# Side-chain swaps in an antibody Fv against a WYL domain-containing protein

The target was a WYL domain-containing protein from Flavobacteriaceae: MHRNLFIRSINEKLIIKLTFNSIEKGILTRNCIPFDFGPSRRFRDKSQRYHFLVLDGASGRHNLSILPIQIVKIELTEKHFSPSDFIKWKPNWFIKRNWGVYS

The starting Fv, with each chain numbered sequentially (H: marks heavy, L: light, and target residues have no prefix), was: VH: EVQLLESGGGLVQPGGSLRLSCAASGFTFGDNDMSWVRQAPGKGLEWVSSIFDYGGFAYYADSVKGRFTISRDNSKNTLYLQMNSLRAEDTAVYYCAREGDFTIDKKASSDVWGQGTTVTVSS VL: QAVLTQPASLSASPGASASLTCTLRSGLRVGRFGIYWYQQKPGSPPQYLLRYRSDSIKQQGSGVPSRFSGSKDASANAGILLISGLQSEDEADYYCMIYYSLRSVFGGGTKLTVL

The predicted pose of the binder on its target:
């Protein structure tokens, strides 16, 4: 369920409203740019995680990497992002996408 | 009844500054993204800037980026636009707008516009 | 190339229908966007009419008559505002808008004349 919405938001370049269970703060809702699904170097367990750029965090925008079980809801919005607004370096993506030069 | 009331417009010289305010009532202000849209005399609508409901993220048209700053004070139900380094092409009616819910699957609220406040940038 | 293109003017008779187009530039596909429509009468602020993404994902503005409706023409890459049963009060400027690249992008507007 969440995976299909996540992949659609990457492919259509949609800002999402993400409701998730933060370990530190409980349930939060944030406006995010979705960008990948895969392991994170920040976590030793190499678990598959969803990666988001949170735009409206309390301390400003930041990366968020969460386990699938932490996702409560993904809501697609009508607002589109451009990859060039937040990508300076083309990473090796786990999920294929058509983002032009940032694919 | 939802109302948006702009103020702070006026006559200013090029290079000057103005601060626009938009007082909101009749809805929970913190639930909506807000924007400024302007209309030069005899011209169409031009989006200027938007800010998320939470207030932690703002974004701007290229023509105003670096000169204008949108902000909100949810405790005062007020949206602001700080306009610096004003130019003649900034002359317009400035509308405050409540963005409706733009979640694809929801029908929560509609866009609402204020009456506008006029900014004239002239020598 | 403008992101959205609208014809500058359109005329139609009372009781007839008007079909107002909002064409997206090459490289954008209308099927991927919600198309927002606004009406503006002289001396007044714009007013929200409706949003159309698909027949299952659409919204009519509060108090907006059902004779206003949205659709899309995929072959023309355009959003459509249909106004049926035209009345003299429908004479106004009409703007389309999309959210694109973290912006709200308006078309140039169409002046509708009811003669």
């Amino acid at each position: 369920m969440h995976r299909n919405l996540f992949i659609r938001s990457i492919n259509e370049k949609l800002i999402i409203k993400l409701t998730f269970n933060s370990i530190e703060k409980g349930i939060l809702t944030r406006n995010c740019i979705p960008f990948d699904f895969g392991p994170s170097r920040r976590f030793r367990d190499k678990s598959q995680r969803y990666h988001f750029l949170v735009l409206d965090g309390a301390s400003g925008r930041h990366n968020l990497s969460i386990l699938p079980i932490q996702i409560v809801k993904i809501e697609l919005t009508e607002k589109h992002f451009s990859p060039s607004d937040f990508i300076k370096w083309k990473p090796n993506w786990f999920i294929k996408r058509n983002w032009g030069v940032y694919s | 009844e939802v109302q948006l009331l702009e103020s702070g417009g006026g006559l200013v010289q090029p290079g000057g500054s103005l601060r626009l305010s938009c007082a909101a009532s009749g809805f929970t202000f913190g639930d909506n993204d807000m924007s400024w849209v302007r209309q030069a005399p005899g011209k169409g609508l031009e989006w200027v800037s938007s800010i998320f409901d939470y207030g932690g993220f703002a974004y701007y048209a290229d023509s105003v980026k670096g000169r204008f700053t949108i902000s909100r004070d949810n405790s005062k139900n007020t949206l602001y636009l700080q306009m610096n380094s004003l130019r003649a092409e900034d002359t317009a009616v400035y509308y405050c707008a409540r963005e409706g819910d733009f979640t694809i699957d929801k029908k929560a609220s509609s866009d609402v516009w204020g009456q506008g406040t006029t900014v004239t940038v002239s020598s | 190339q403008a992101v959205l293109t609208q014809p500058a003017s359109l005329s139609a008779s009372p009781g007839a229908s008007a079909s107002l187009t909002c064409t997206l530039r090459s490289g954008l596909r209308v099927g991927r966007f919600g198309i927002y429509w606004y009406q503006q009468k002289p001396g007044s602020p714009p007013q929200y009419l409706l949003r159309y993404r698909s027949d299952s994902i659409k919204q009519q503005g509060s108090g907006v008559p059902s004779r206003f409706s949205g659709s899309k023409d995929a072959s023309a890459n355009a959003g459509i505002l249909l106004i049926s049963g035209l009345q003299s009060e429908d004479e106004a400027d009409y703007y389309c808008m999309i959210y694109y690249s973290l912006r709200s992008v308006f078309g140039g507007g169409t002046k509708l004349t009811v003669l």

All structures and binding effects here were computed, and confirming them would take experiments.

## Candidate 1: H:E99Q

H:E99, in CDR-H3, formed a salt bridge with target K79. Relative to the starting baseline, H:E99Q made the predicted interaction much weaker.

The glutamine only grazed K79. Elsewhere, H:F102 lost its packing against E78 and H:Y54 gained contact with T29. Because glutamine is close to glutamate in size, the missing negative charge was the likely cause. The glutamate stayed.

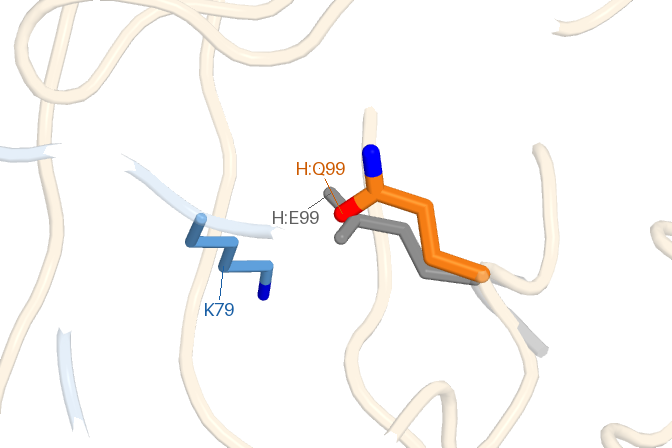
H:E99Q beside target K79, with the old side chain gray, the new one orange and the target residue blue. In every panel, a dashed line is a polar contact in that particular model; the description keeps to bonds found in a majority of the models.

## Candidate 2: L:F33Y

L:F33, in CDR-L1, rested against target H80. When the binder carried L:F33Y, its predicted affinity held steady.

Tyrosine lay against H80 as well, suggesting that the ring supplied the contact and the hydroxyl added little. The baseline was unchanged.

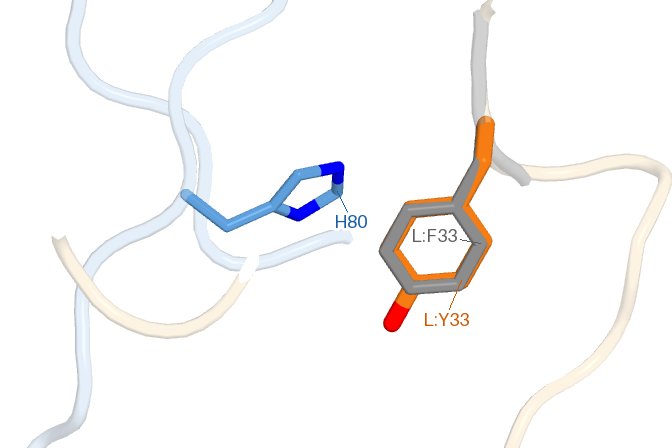
L:F33Y with target H80.

## Candidate 3: L:R32G

L:R32, in CDR-L1, packed against target E12 and hydrogen-bonded to H80 through its backbone. The computed outcome for L:R32G, compared with the baseline, was a wash.

Glycine gave up the E12 contact but kept the backbone bond, which needs no side chain. The arginine side chain therefore seemed to offer little net benefit. The swap was not kept.

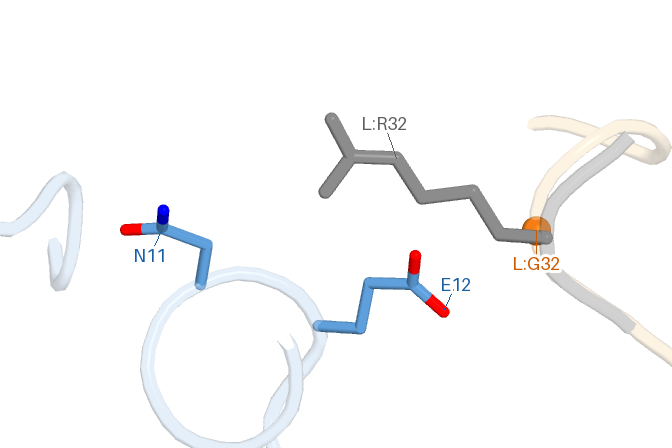
L:R32G with target N11 and E12.

## Candidate 4: H:G55D

H:G55, in CDR-H2, had no consistent contact with the target. Relative to the baseline, H:G55D made the modelled interaction stronger.

The aspartate formed a main-chain hydrogen bond with target G57, although its charge sat near the similarly charged D56. H:F52 and H:Y54 stopped packing against D56, and H:F52 gained contact with K79. Replacing a flexible glycine may have steadied the loop in a useful shape, an effect that would not require an acid. This design became the baseline.

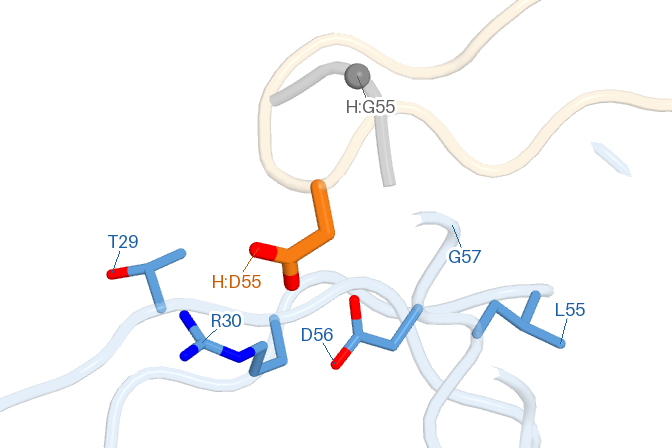
H:G55D with target T29, R30, L55, D56 and G57, the old binder superimposed on the new pose.

## Candidate 5: L:Y36K

L:Y36, in CDR-L1, made only glancing contact with target E78. With L:Y36K in the binder, expected affinity stayed level.

Lysine might have paired with that glutamate, but it found no stable partner on the target. Trading a marginal contact for none probably changed little, and the tyrosine remained.

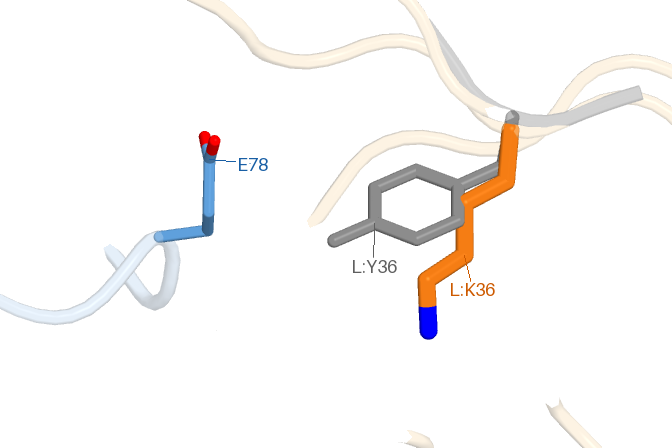
L:Y36K with target E78.

## Candidate 6: H:I104Q

H:I104, in CDR-H3, lay against L76 in a target strand. Set against the baseline, the predicted outcome for H:I104Q was neither a gain nor a loss.

Glutamine packed along L76, T77 and E78, made a main-chain bond with L76, and hydrogen-bonded to R8 and the T77 backbone. Meanwhile, H:F52 lost its K79 contact. The new bonds may only have repaid the cost of stripping water from a polar side chain. Isoleucine was retained.

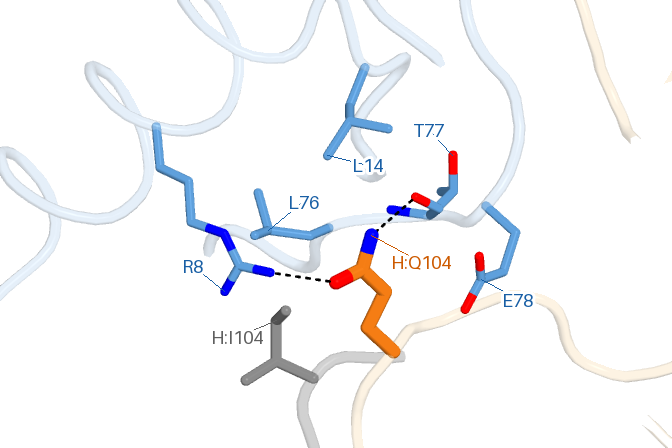
H:I104Q among target R8, L14, L76, T77 and E78.

## Candidate 7: H:Y54S

H:Y54, in CDR-H2, leaned on target T29. H:Y54S left the computed interaction neither stronger nor weaker than that of the baseline.

Serine hydrogen-bonded to D56 instead, and H:F52 shifted its packing from K79 to D56. These exchanges apparently balanced, and the baseline stood.

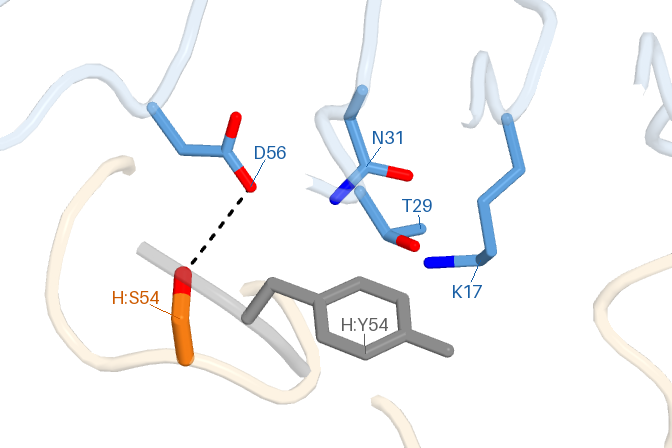
H:Y54S with target K17, T29, N31 and D56.

## Candidate 8: H:F57Y and L:R32I

H:F57, in CDR-H2, packed against target L55 and R61, while L:R32 bonded to H80 through its backbone. When the binder carried both H:F57Y and L:R32I, its predicted affinity rose.

H:Y57 kept the earlier packing, extended it to D56 and hydrogen-bonded to R61. L:I32 preserved the backbone bond and packed against E12 and H80, while L:L102 lost contact with F86. The added hydroxyl, the branched hydrophobic side chain or both could have helped, since neither swap was tested alone. Both entered the baseline.

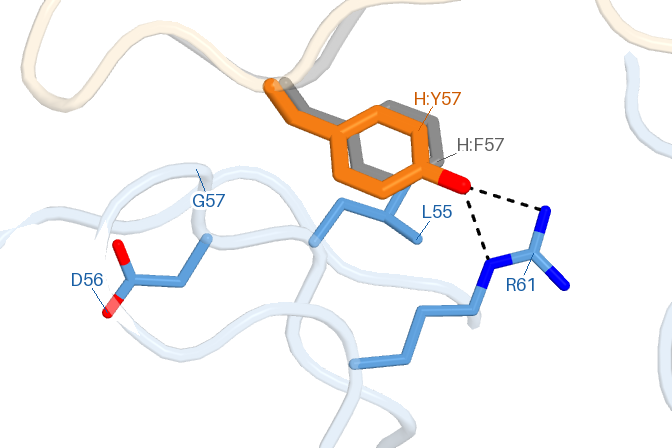
H:F57Y with target L55, D56, G57 and R61.

## Candidate 9: L:Y99H

L:Y99, in CDR-L3, sat against target E78 and K79. The modelled outcome for L:Y99H, with the baseline as reference, was a wash.

Histidine touched the same residues, so a smaller ring seemed sufficient. Packing was lost between H:Y57 and R61, and between E78 and both L:Y36 and L:R51, without evident cost. The swap was set aside.

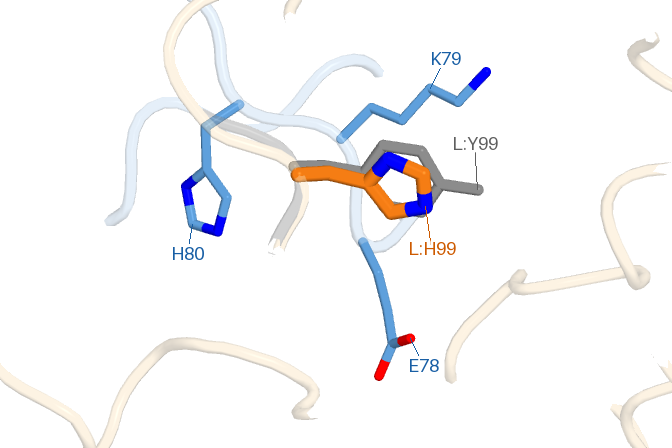
L:Y99H with target E78, K79 and H80.

## Candidate 10: H:Y54W

H:Y54 still rested on target T29. Relative to the baseline, H:Y54W neither strengthened nor weakened the predicted interaction.

Tryptophan made no lasting target contact. With serine, tyrosine and tryptophan all faring alike, this side chain probably contributed little. The baseline kept its tyrosine.

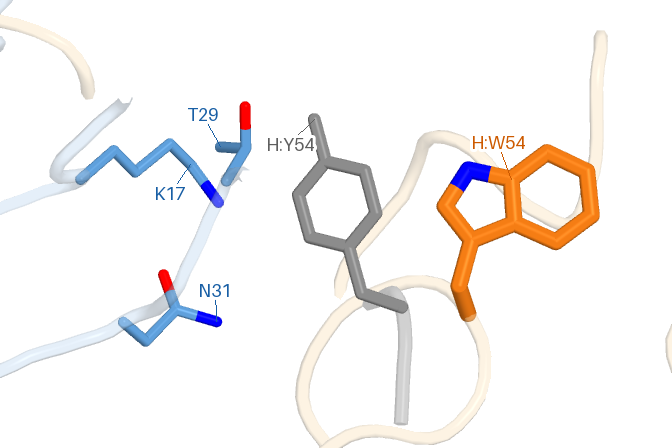
H:Y54W with target K17, T29 and N31.

## Candidate 11: H:D53P and H:T103P

H:D53, in CDR-H2, formed a salt bridge with target K17 and a hydrogen bond with N31. H:T103, in CDR-H3, lightly brushed K17, E75, L76 and T77. Once the binder carried H:D53P and H:T103P, its computed affinity fell sharply.

H:P53 lost both polar interactions and only skimmed N31 and D56, while H:P103 had faint contact with E75, L76 and T77. H:F102 lost its main-chain bond with E78 and its K79 packing, and H:Y57 lost its D56 contact. Removal of the salt bridge and distortion of either loop were plausible causes, but the damage could not be assigned to one swap. Both were discarded.

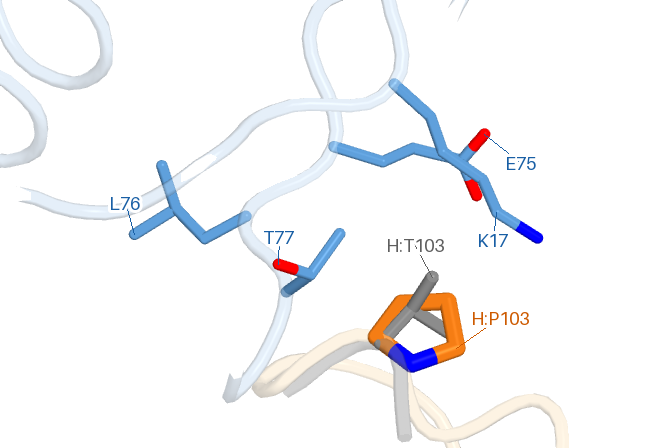
H:T103P with target K17, E75, L76 and T77.

## Candidate 12: H:F102P

H:F102, in CDR-H3, packed against target T77 and K79 and shared a main-chain hydrogen bond with E78. The predicted outcome for H:F102P, compared with the baseline, was a gain.

Proline preserved all of these contacts. Target E78 also acquired a hydrogen bond from the L:G34 backbone while losing one from L:Y36. Proline restricts backbone rotation, so it may have held the loop in a shape that already suited the target. The swap joined the baseline.

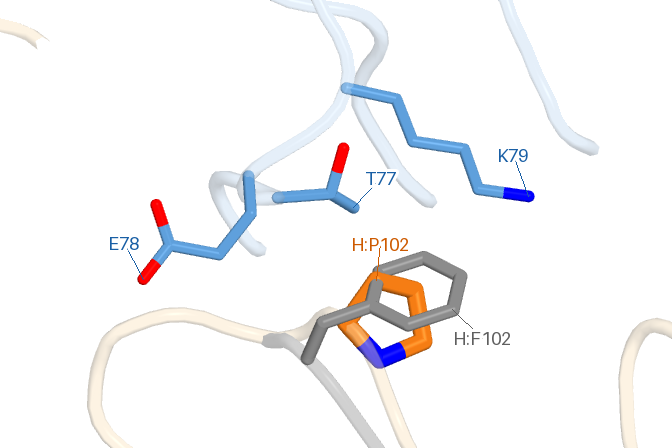
H:F102P with target T77, E78 and K79.

## Candidate 13: H:F52Y

H:F52, in CDR-H2, nestled against target N31, L55 and K79. H:F52Y left the modelled interaction about as strong as in the baseline.

Tyrosine kept the same partners, suggesting that the ring was what mattered. L:S101 gained hydrogen bonds to S82 and D85, and the contacts did not explain why these brought no benefit. Phenylalanine stayed.

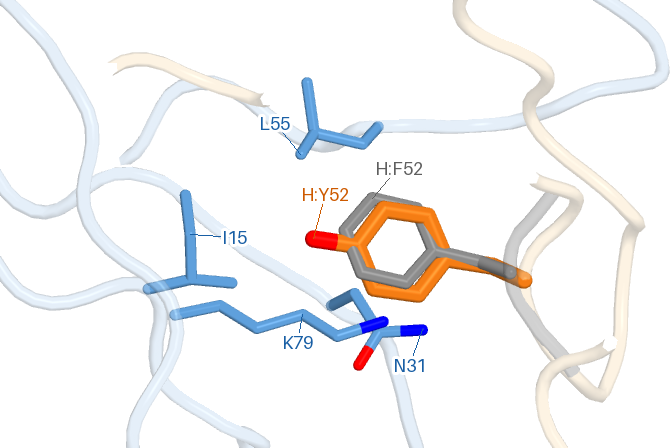
H:F52Y with target I15, N31, L55 and K79.

## Candidate 14: L:F33H

L:F33 still lay against target H80. With L:F33H in the binder, expected affinity held steady.

Histidine maintained the packing and added a hydrogen bond to H80. As with tyrosine, a flat ring appeared to be enough, and extra polarity offered no clear advantage. The swap was not adopted.

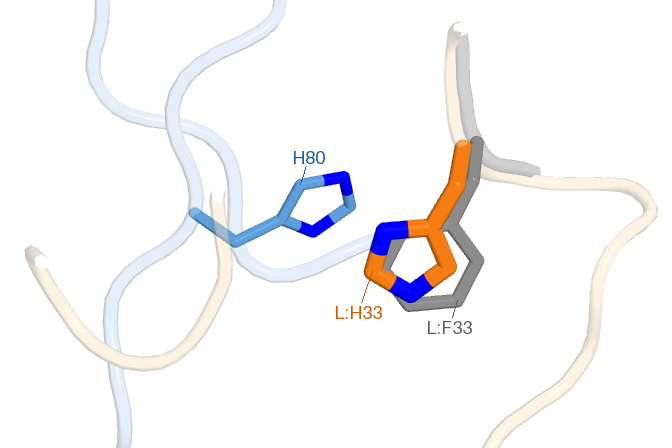
L:F33H with target H80.

## Candidate 15: H:T103D

H:T103 now packed against E75 in a target strand. The computed outcome for H:T103D, judged against the baseline, was a loss.

Aspartate placed a negative charge beside E75, and H:D53 also came close to the acidic D56. Repulsion in place of a neutral packing contact was the likely reason. Threonine was retained.

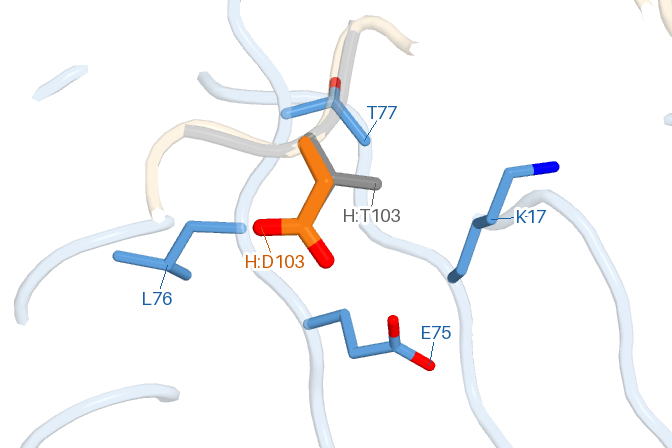
H:T103D with target K17, E75, L76 and T77.

## Candidate 16: H:D55Q

H:D55 shared a main-chain hydrogen bond with target G57. Relative to the baseline, H:D55Q made the predicted interaction neither stronger nor weaker.

Glutamine packed against D56 and lacked the G57 bond. H:D53 came near the like charge of D56, and H:Y57 lost its packing with R61. Neither the acid nor the G57 bond thus seemed essential, consistent with the earlier gain arising from the removal of glycine. Aspartate remained.

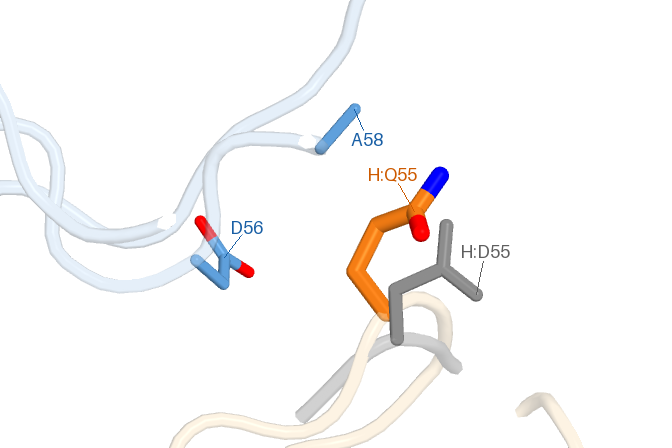
H:D55Q with target D56 and A58.

## The final design

The best design came from candidate 12 and carried H:G55D, H:F57Y, H:F102P and L:R32I. It was predicted to bind far better than the starting Fv, and its interface was modelled with confidence.

Its sequence was: VH: EVQLLESGGGLVQPGGSLRLSCAASGFTFGDNDMSWVRQAPGKGLEWVSSIFDYDGYAYYADSVKGRFTISRDNSKNTLYLQMNSLRAEDTAVYYCAREGDPTIDKKASSDVWGQGTTVTVSS VL: QAVLTQPASLSASPGASASLTCTLRSGLRVGIFGIYWYQQKPGSPPQYLLRYRSDSIKQQGSGVPSRFSGSKDASANAGILLISGLQSEDEADYYCMIYYSLRSVFGGGTKLTVL

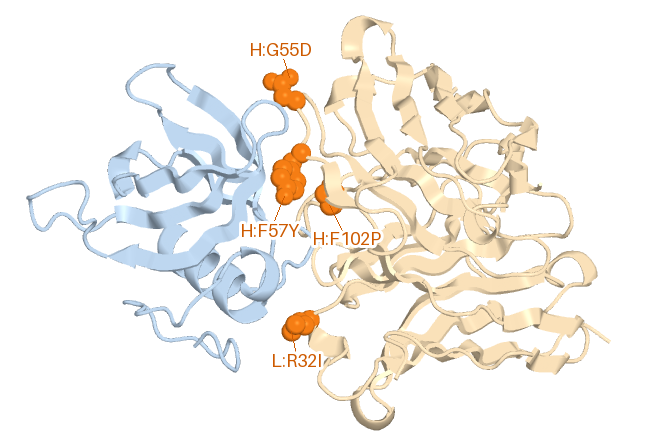
The whole final complex, with the target pale blue, the binder pale orange and the side chains that differ from the start as orange spheres.

## What the target wants from a binder

The predictions favored a binder centered on the target loop containing E78, K79 and H80. K79 paired with the acids H:D33 and H:E99, and the charge of H:E99 appeared especially important. E78 paired with L:R51 and L:R53, though neither was varied. Main-chain bonds tied H:I104 to L76, H:P102 to E78, and L:S101 and L:L102 to H80.

Around this core, the models favored proline at H:102, aspartate or glutamine over glycine at H:55, and H:Y57 together with L:I32. The rings tried at H:52, L:33 and L:99 served about equally well. H:54 tolerated large changes in size, and extra hydrogen bonds at H:104 brought no predicted gain.

The changes to avoid, by these predictions, were neutralizing H:E99, placing an acid at H:103 beside target E75, and putting prolines at H:53 and H:103 together. Proline was favored where the existing hydrogen bonds of the backbone survived it.